Variants of an antibody Fv modelled against superoxide dismutase

The target is a bacterial superoxide dismutase: MLELPPLPYEQDALEPHISAKTLSFHYGKHHKGYVDKANSMIEGTDLEKLGLIELIRKAAADGSKKGLFNNAAQIWNHDFYWHSMAPKGGGEPKGALAKKIAEDFGSFDDFKKAFKDAGAGQFGSGYAWLVIGADGKLKVYGTANAETPIADTKDVPLMTTDVWEHTYYLDYQNRRPDYLDVFLDKLVNWEFAEANFEKAGRQTA

The starting Fv, numbered sequentially along each chain, is: VH: EVQLVQSGAEVKKPGSSVKVSCKASGYIFEIFPMFWVRQAPGQGLEWIGEIITWVDKPKYNQKFKDRATLTVDKSTSTAYMELSSLRSEDTAVYYCARLGGGGDGFALGVWGQGTLVTVSS VL: DIQMTQSPSSVSASVGDRVTITCKASQSIDDLLAWYQQKPGKSPKLLIYKASNLASGVPSRFSDSGSGTDFTLTISSLQPEDFATYFCQQEKDLPLTFGGGTKVEIK

Co-folded model of the target and the binder:
């Protein structure tokens, strides 16, 4: 059975950029709701033995399991999103990921523009991602709703931001681009992204 | 399927109040704000206000702020718009609507069927 | 408040015609413009958002061009189901404001 992952920080730790009220609802109601719903779908079946990523991939491969995919993917996406932020985040990466960003995007500023464009341009609700592909190149793109790069093995996610309306609407209303600026400048956890980049290099070499 | 189903038509006298309901289904009510818009006969569309459903926090068009009240009942996934001190010029079709596109805009992608409110003496 | 001026107020057209409708904002709204189609007795239906993006299920004969203050909705080849009233809406600021509408009628 699946468990609600713990927040990596206190519910008010992202103030003033994301209000404690937004986090209490987003984590305590929405994220928890996806866990509860996914568990209700797998309880008493052979699927309840699967780990979360394996469950997501199995549900992605079976069109009859769209509801399970949506709920299971959102568990993983939200947990990855929480870890993609830090209370004193933002700024620039410093290690090998910084060099890779410069190589693949031209500059960190070009990366930020590409990432913001992917998030702002995502039709409706969804996520923006920084990933590394099987070709060893960094990419940014948006995904709709619960869609996620973890649904297969083609791209390895390094960090993400949630652009579902309830993520930013209380604090930013219709100004998703302002939320994205704040995410990049004040919130993104580059240590997490760097660790993911290093892990991907050791596994895909 | 995402649906917004509104309460039926009403006939009201000047000076009274009307409360229109909007029941949401096919999505999680508490993850989107709800908007209210009206359309007088032969006229364009006019925004009344919005309510942030998960925190029960309304915002109003200045024109309506002294007479309009937006509320929600989260347990039934229902939004309400009440308009008091009705006048004949309040005769209109009243719509609830939800965001549905763009992410960084106020595009209204899902609409209720509308509720005709007729104010006549 | 941002005022939206829409023209023409009506147009008579035949099936297959190219129809254009203009919408002008009183100040820059960047690309934050939506278009709606409304048939008699029905609620509005979103066609286009953020000026250039088709809503889900909307035919490709609908398009928009413009940014800033001046926008144009184009129906490239009018179909029988396209006879309706069309409204623009600015998506930038509250209060939301709409154009006065353009009725597309059969000739």
């Amino acid at each position: 059975m699946l468990e609600l992952p713990p927040l990596p920080y206190e519910q008010d730790a992202l103030e003033p950029h994301i209000s404690a009220k937004t986090l209490s609802f987003h984590y305590g109601k929405h994220h928890k709701g996806y866990v509860d719903k996914a568990n209700s779908m797998i309880e008493g079946t052979d699927l309840e033995k699967l780990g979360l990523i394996e469950l997501i991939r199995k549900a992605a491969a079976d069109g009859s399991k769209k509801g399970l995919f949506n709920n299971a993917a959102q568990i993983w996406n939200h947990d990855f999103y929480w870890h993609s932020m830090a209370p004193k985040g933002g700024g620039e990466p410093k290690g090998a990921l910084a060099k890779k960003i410069a190589e693949d995007f031209g500059s960190f500023d070009d990366f930020k523009k590409a990432f913001k464009d992917a998030g702002a341009g995502q039709f409706g609700s969804g996520y923006a991602w920084l990933v590394i592909g099987a070709d060893g190149k960094l990419k940014v793109y948006g995904t709709a709703n619960a869609e996620t790069p973890i649904a297969d093995t083609k791209d390895v996610p390094l960090m993400t931001t949630d652009v579902w309306e309830h993520t930013y609407y209380l604090d930013y209303q219709n100004r998703r681009p302002d939320y994205l600026d704040v995410f990049l400048d004040k919130l993104v956890n580059w240590e997490f992204a760097e660790a993911n980049f290093e892990k991907a290099g050791r596994q895909t070499a | 399927e995402v649906q917004l189903v509104q309460s039926g038509a009403e006939v009201k006298k000047p000076g009274s109040s009307v409360k229109v309901s909007c029941k949401a289904s096919g999505y999680i009510f508490e993850i989107f704000p709800m908007f209210w818009v009206r359309q007088a006969p032969g006229q364009g569309l006019e925004w009344i206000g919005e309510i942030i459903t998960w925190v029960d926090k309304p915002k109003y068009n200045q024109k309506f702020k002294d007479r309009a009240t937006l509320t929600v009942d989260k347990s039934t996934s229902t939004a309400y718009m009440e308009l008091s001190s009705l006048r004949s010029e309040d005769t209109a079709v009243y719509y609830c609507a939800r965001l549905g596109g763009g992410g960084d805009g106020f595009a209204l992608g899902v609409w209720g069927q509308g509720t005709l409110v007729t104010v006549s003496s | 408040d941002i005022q939206m001026t829409q023209s023409p107020s009506s147009v008579s057209a035949s099936v297959g015609d190219r129809v254009t409708i203009t919408c002008k904002a009183s100040q820059s709204i960047d690309d934050l413009l939506a278009w709606y189609q409304q048939k008699p007795g029905k609620s509005p239906k979103l066609l286009i958002y953020k000026a250039s993006n088709l809503a889900s299920g909307v035919p490709s004969r609908f398009s928009d061009s413009g940014s800033g203050t001046d926008f144009t909705l184009t129906i490239s080849s009018l179909q029988p189901e396209d006879f309706a009233t069309y409204f623009c809406q600015q998506e930038k600021d509250l209060p939301l404001t709409f154009g006065g509408g353009t009725k597309v009628e059969i000739k």

Binding has not been measured, and every structure and outcome described here is a computed prediction.

The first design carries heavy K57E, in CDR-H2, and ranks better than the start. The starting Fv cannot be placed reliably on the target, whereas this variant settles with heavy Glu57 in a salt bridge to target Lys21. Reversing the charge probably turns repulsion between two lysines into attraction. This design becomes the baseline.

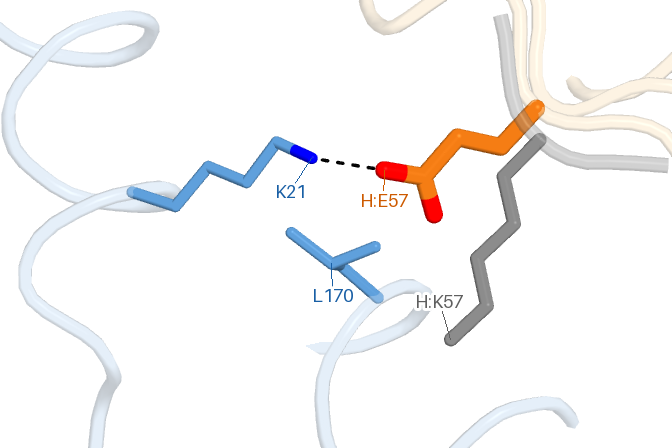
Heavy K57E, with the old side chain in gray, the new one in orange, and target Lys21 and Leu170 in blue. The close-ups each come from a single predicted structure, whose polar contacts are dashed; only those that persist from model to model count as bonds in the text.

Combining heavy F35M in CDR-H1 with heavy G101K in CDR-H3 gives a poorer predicted binder. In the baseline, heavy Phe35 grazes target Tyr169, and heavy Gly101 lies lightly against target Phe123 and Gly124. The variant has no dependable pose. Lysine may be too large for a position so near the target loop, but the effects of the two replacements cannot be separated.

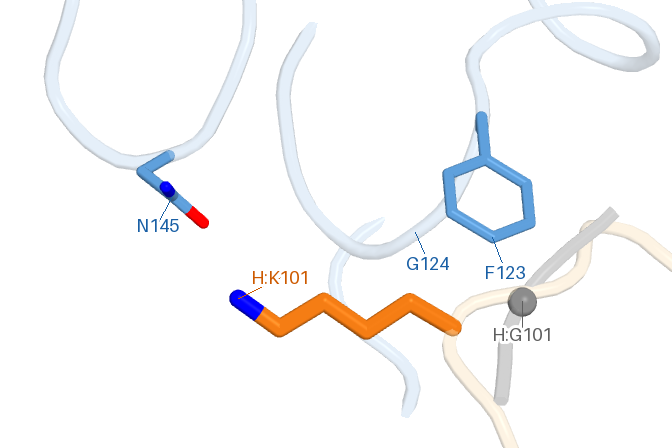
Heavy G101K beside target Phe123, Gly124 and Asn145.

With heavy F32Y, in CDR-H1, the ranking is essentially unchanged. Tyrosine rests against target Glu165 as phenylalanine does, and adds a hydrogen bond to target Ser125. That bond may only repay the cost of taking a hydroxyl group out of water. The baseline keeps phenylalanine.

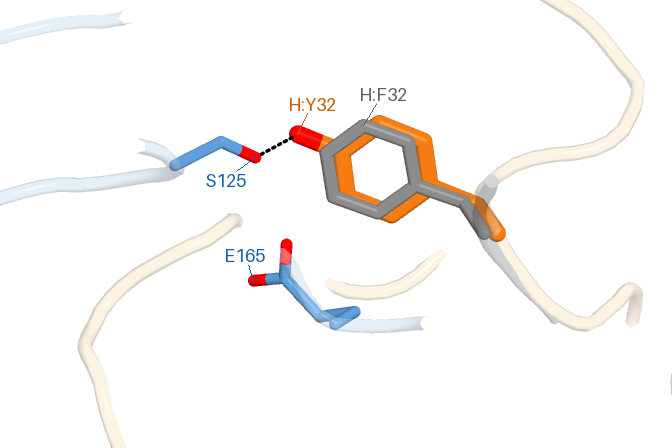
Heavy F32Y with target Ser125 and Glu165.

The replacement heavy F106L, in CDR-H3, weakens the modelled interaction. Heavy Phe106 packs against target Asn174, and with leucine the placement of the Fv becomes uncertain. Both side chains are hydrophobic, which suggests that the size or flat face of the ring matters.

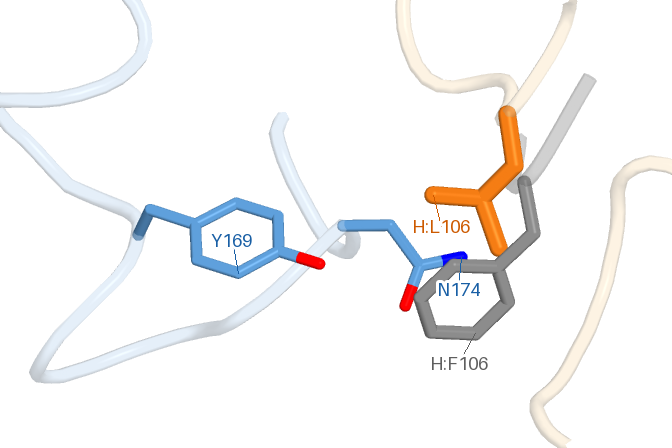
Heavy F106L near target Tyr169 and Asn174.

A design with heavy E57R and, in CDR-H3, heavy G100E ranks far worse. The baseline has the salt bridge from heavy Glu57 to target Lys21 and a slight contact from heavy Gly100 to target Phe123; the variant yields no reliable complex. Arginine restores a positive charge at heavy position 57, as in the start, so repulsion is a plausible cause, although the new glutamate may contribute.

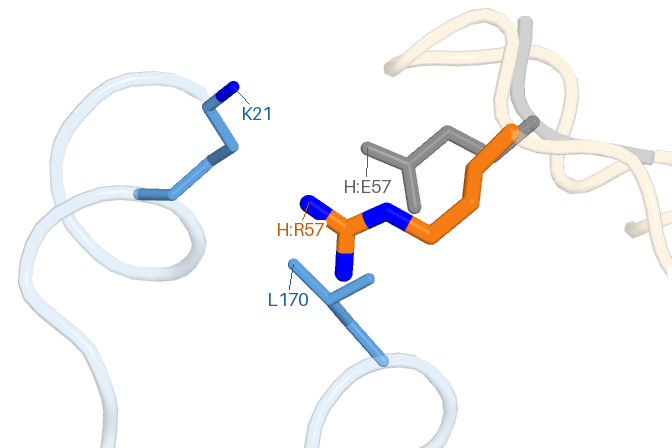
Heavy E57R with target Lys21 and Leu170.

Heavy W54Q, in CDR-H2, makes a poorer predicted binder. The tryptophan lies against target Phe25, His166 and Tyr169, all on helices, and without it no convincing pose emerges. The smaller, polar glutamine presumably cannot cover this aromatic surface as an indole ring does.

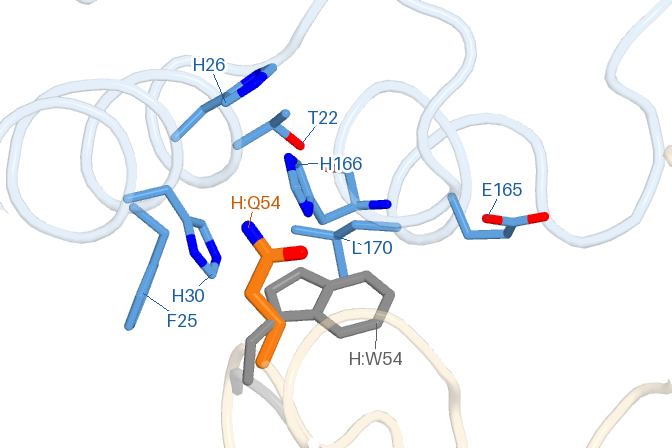
Heavy W54Q among target Thr22, Phe25, His26, His30, Glu165, His166 and Leu170.

With heavy F32P, the modelled interaction gets far stronger. Proline only skims target Glu165, where phenylalanine packs, but the contacts of the surrounding CDR-H1 change. Heavy Phe29 gains packing against target Gly33 and Tyr34, and heavy Glu30 against target His30, while heavy Ile31 leaves target Trp164. Proline restricts the backbone and may favor a loop shape that presents its neighbours better, something neither aromatic residue would enforce. This design is the new baseline.

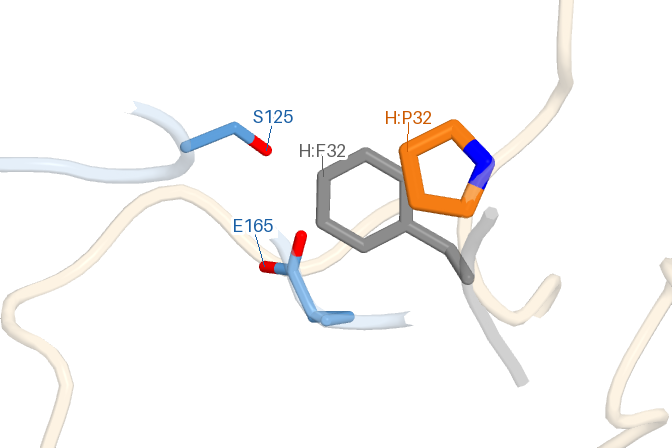
Heavy F32P beside target Ser125 and Glu165.

Heavy G100Y ranks about level with the baseline. The tyrosine packs against target Phe123, which glycine hardly reaches. Heavy Phe29 picks up target Asn70 and Trp164, and the backbone of heavy Gly105 gains a hydrogen bond to target Asn174. However, heavy Ile28, Phe29 and Trp54 lose their packing with target Trp164, Gly33 and Phe25, respectively. Gains and losses appear to cancel, and the replacement is not kept.

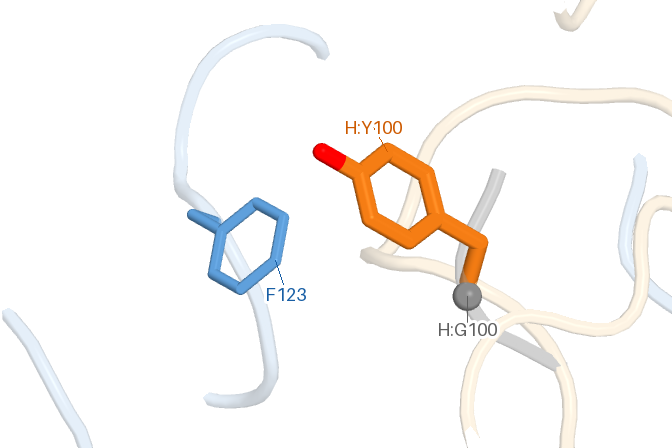
Heavy G100Y and target Phe123, with the old binder superimposed on the new pose.

The design carrying heavy G102S, in CDR-H3, ranks worse. Glycine brushes target Ala120, Gln122 and Phe123, whereas serine retains only the light contact with Ala120. Further away, target Asn174 loses its hydrogen bonds with the backbones of heavy Gly105, light Glu91 and light Lys92. In this sequence, the flexibility of glycine may help the loop position those bonds.

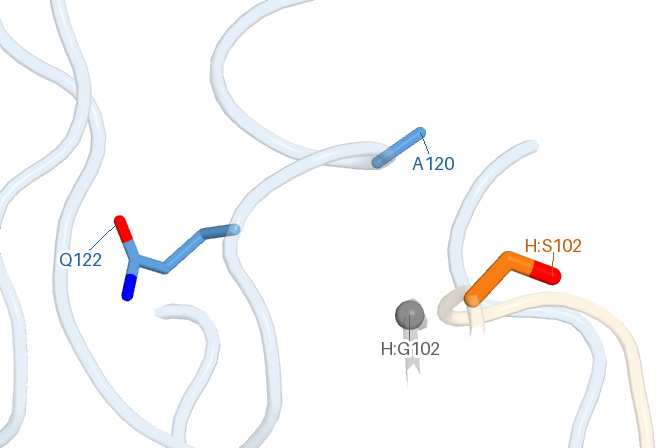
Heavy G102S with target Ala120 and Gln122.

Heavy G101D produces a far poorer predicted binder. Heavy Gly101 makes only a glancing contact with target Phe123, yet with aspartate the Fv has no trustworthy placement. Since the design containing lysine here also ranks worse, a need for space or backbone freedom seems likelier than a preference for either charge.

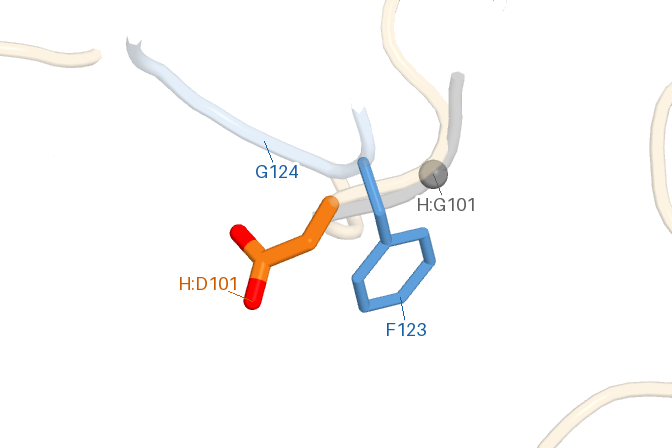
Heavy G101D near target Phe123 and Gly124.

When heavy I31E, in CDR-H1, accompanies heavy G102S, the ranking stays about the same. Neither isoleucine nor glutamate at heavy position 31 touches the target consistently, and heavy Ser102 again keeps only the slight contact with target Ala120. Heavy Ile28, Phe29 and Leu99 lose packing with target Trp164, Gly33 and Tyr169, respectively. Because the serine alone ranks worse, the glutamate may compensate, but the contacts do not show how. Neither replacement is carried forward.

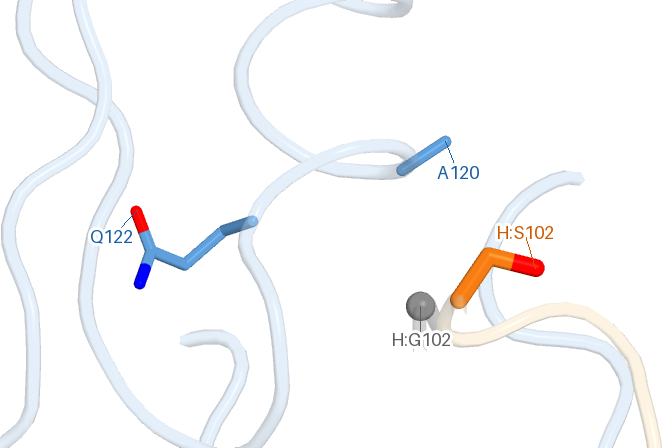
Heavy G102S in the paired design, with target Ala120 and Gln122.

Heavy F35G together with the framework replacement light Y49K makes the modelled interaction far weaker. Heavy position 35 gives up its slight contact with target Tyr169, while light Lys49 packs against target Phe123, where the tyrosine has no lasting contact. Heavy Gly103 gains a backbone hydrogen bond to target Arg176, and heavy Phe106 reaches target Tyr169. Against this, heavy Phe29 loses target Gly33 and Tyr34, and heavy Trp54 loses target Phe25. Removing the two aromatic rings may deprive the binding loops of support, although neither replacement can be blamed alone.

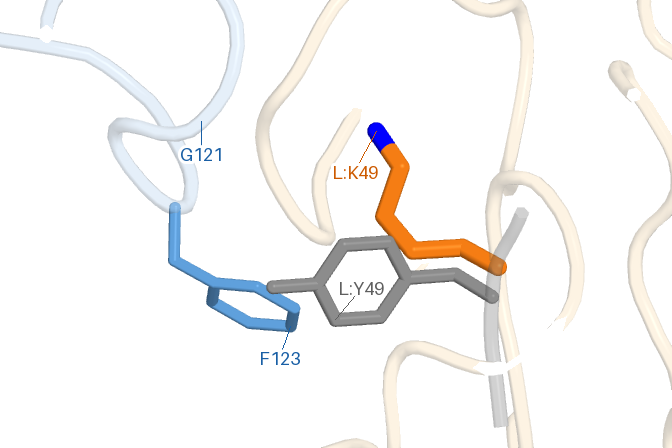
Light Y49K beside target Gly121 and Phe123.

Heavy Y27A and heavy E30D, both in CDR-H1, give a better predicted binder. Alanine keeps the tyrosine's packing against target Lys66 but not against target Gly67. Aspartate, like glutamate, lies against target His30 and Tyr34, and its hydrogen bonds go to those two residues instead of target Tyr34 and His166. A less bulky loop may fit this surface more easily, though this comparison does not show which replacement matters. Both enter the baseline.

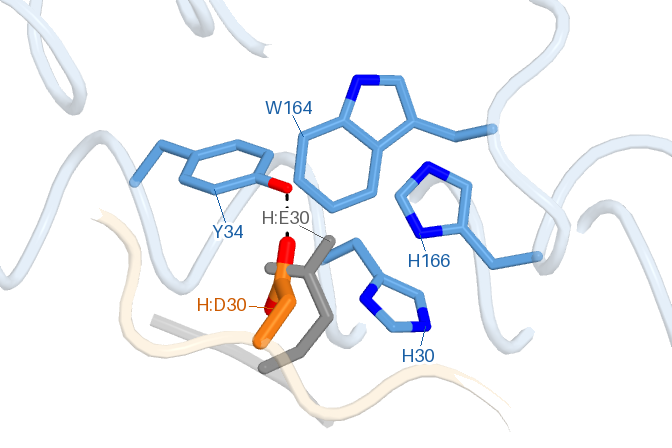
Heavy E30D with target His30, Tyr34, Trp164 and His166.

The reversal heavy D30E leaves the ranking much as it is. Glutamate keeps the hydrogen bond and packing with target His30 but loses both with target Tyr34, while heavy Arg98 forms a salt bridge with target Glu165. Either acid therefore seems to serve, which points to heavy Y27A as the likelier source of the preceding gain. The baseline retains aspartate.

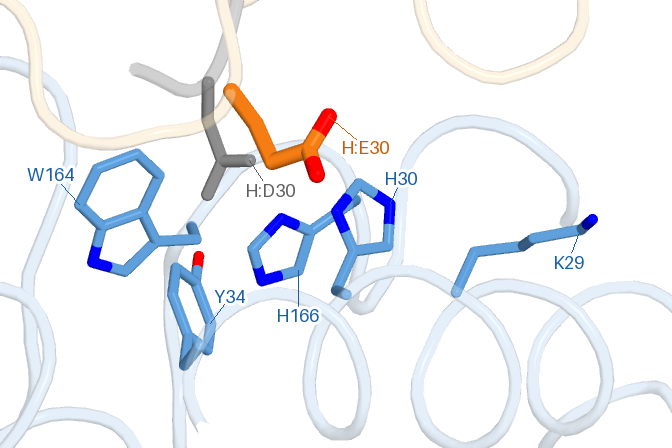
Heavy D30E with target Lys29, His30, Tyr34, Trp164 and His166.

The best design overall carries heavy Y27A, E30D, F32P and K57E. It ranks far better than the start, and its interface is predicted with moderate confidence. Its sequence is: VH: EVQLVQSGAEVKKPGSSVKVSCKASGAIFDIPPMFWVRQAPGQGLEWIGEIITWVDEPKYNQKFKDRATLTVDKSTSTAYMELSSLRSEDTAVYYCARLGGGGDGFALGVWGQGTLVTVSS VL: DIQMTQSPSSVSASVGDRVTITCKASQSIDDLLAWYQQKPGKSPKLLIYKASNLASGVPSRFSDSGSGTDFTLTISSLQPEDFATYFCQQEKDLPLTFGGGTKVEIK

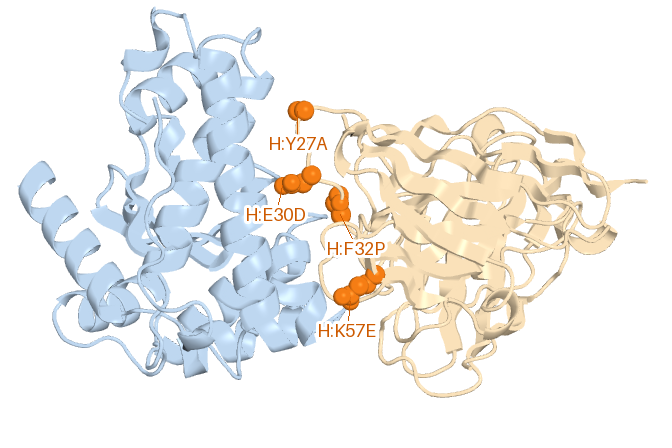
The final complex, with the target in pale blue, the binder in pale orange and the side chains that differ from the start as orange spheres.

Against this target, the predictions favor an interface carried mainly by the heavy chain. In CDR-H2, they favor an acid at heavy position 57 opposite target Lys21, and a large aromatic at heavy position 54 against target Phe25, His30, Glu165, His166 and Tyr169. Heavy Pro33, Ile52, Val55 and Leu99 extend the packing around this patch, and heavy Glu50 hydrogen-bonds to target Tyr169, although none of these is varied here. In CDR-H1, the preference is for proline at heavy position 32, probably a small residue at 27, and either acid at 30 facing target His30. Hydrophobic heavy Ile28 and Phe29 then lie against target Trp164 and Tyr34, respectively.

In CDR-H3, the predictions favor glycine at heavy position 101 and, less strictly, 102, with an aromatic ring at 106. Much of this loop's modelled contact is through the backbone: heavy Gly101, Gly103 and Gly105 hydrogen-bond to target Gly124, Arg176 and Asn174, respectively, and the backbones of light Glu91 and Lys92 also engage that asparagine. The predictions disfavor a positive charge at heavy position 57, a charged side chain at heavy 101, loss of the rings at heavy 54 or 106, and joint removal of heavy Phe35 and light Tyr49. An added contact, such as tyrosine supplies at heavy position 32 or 100, does not by itself make a better predicted binder.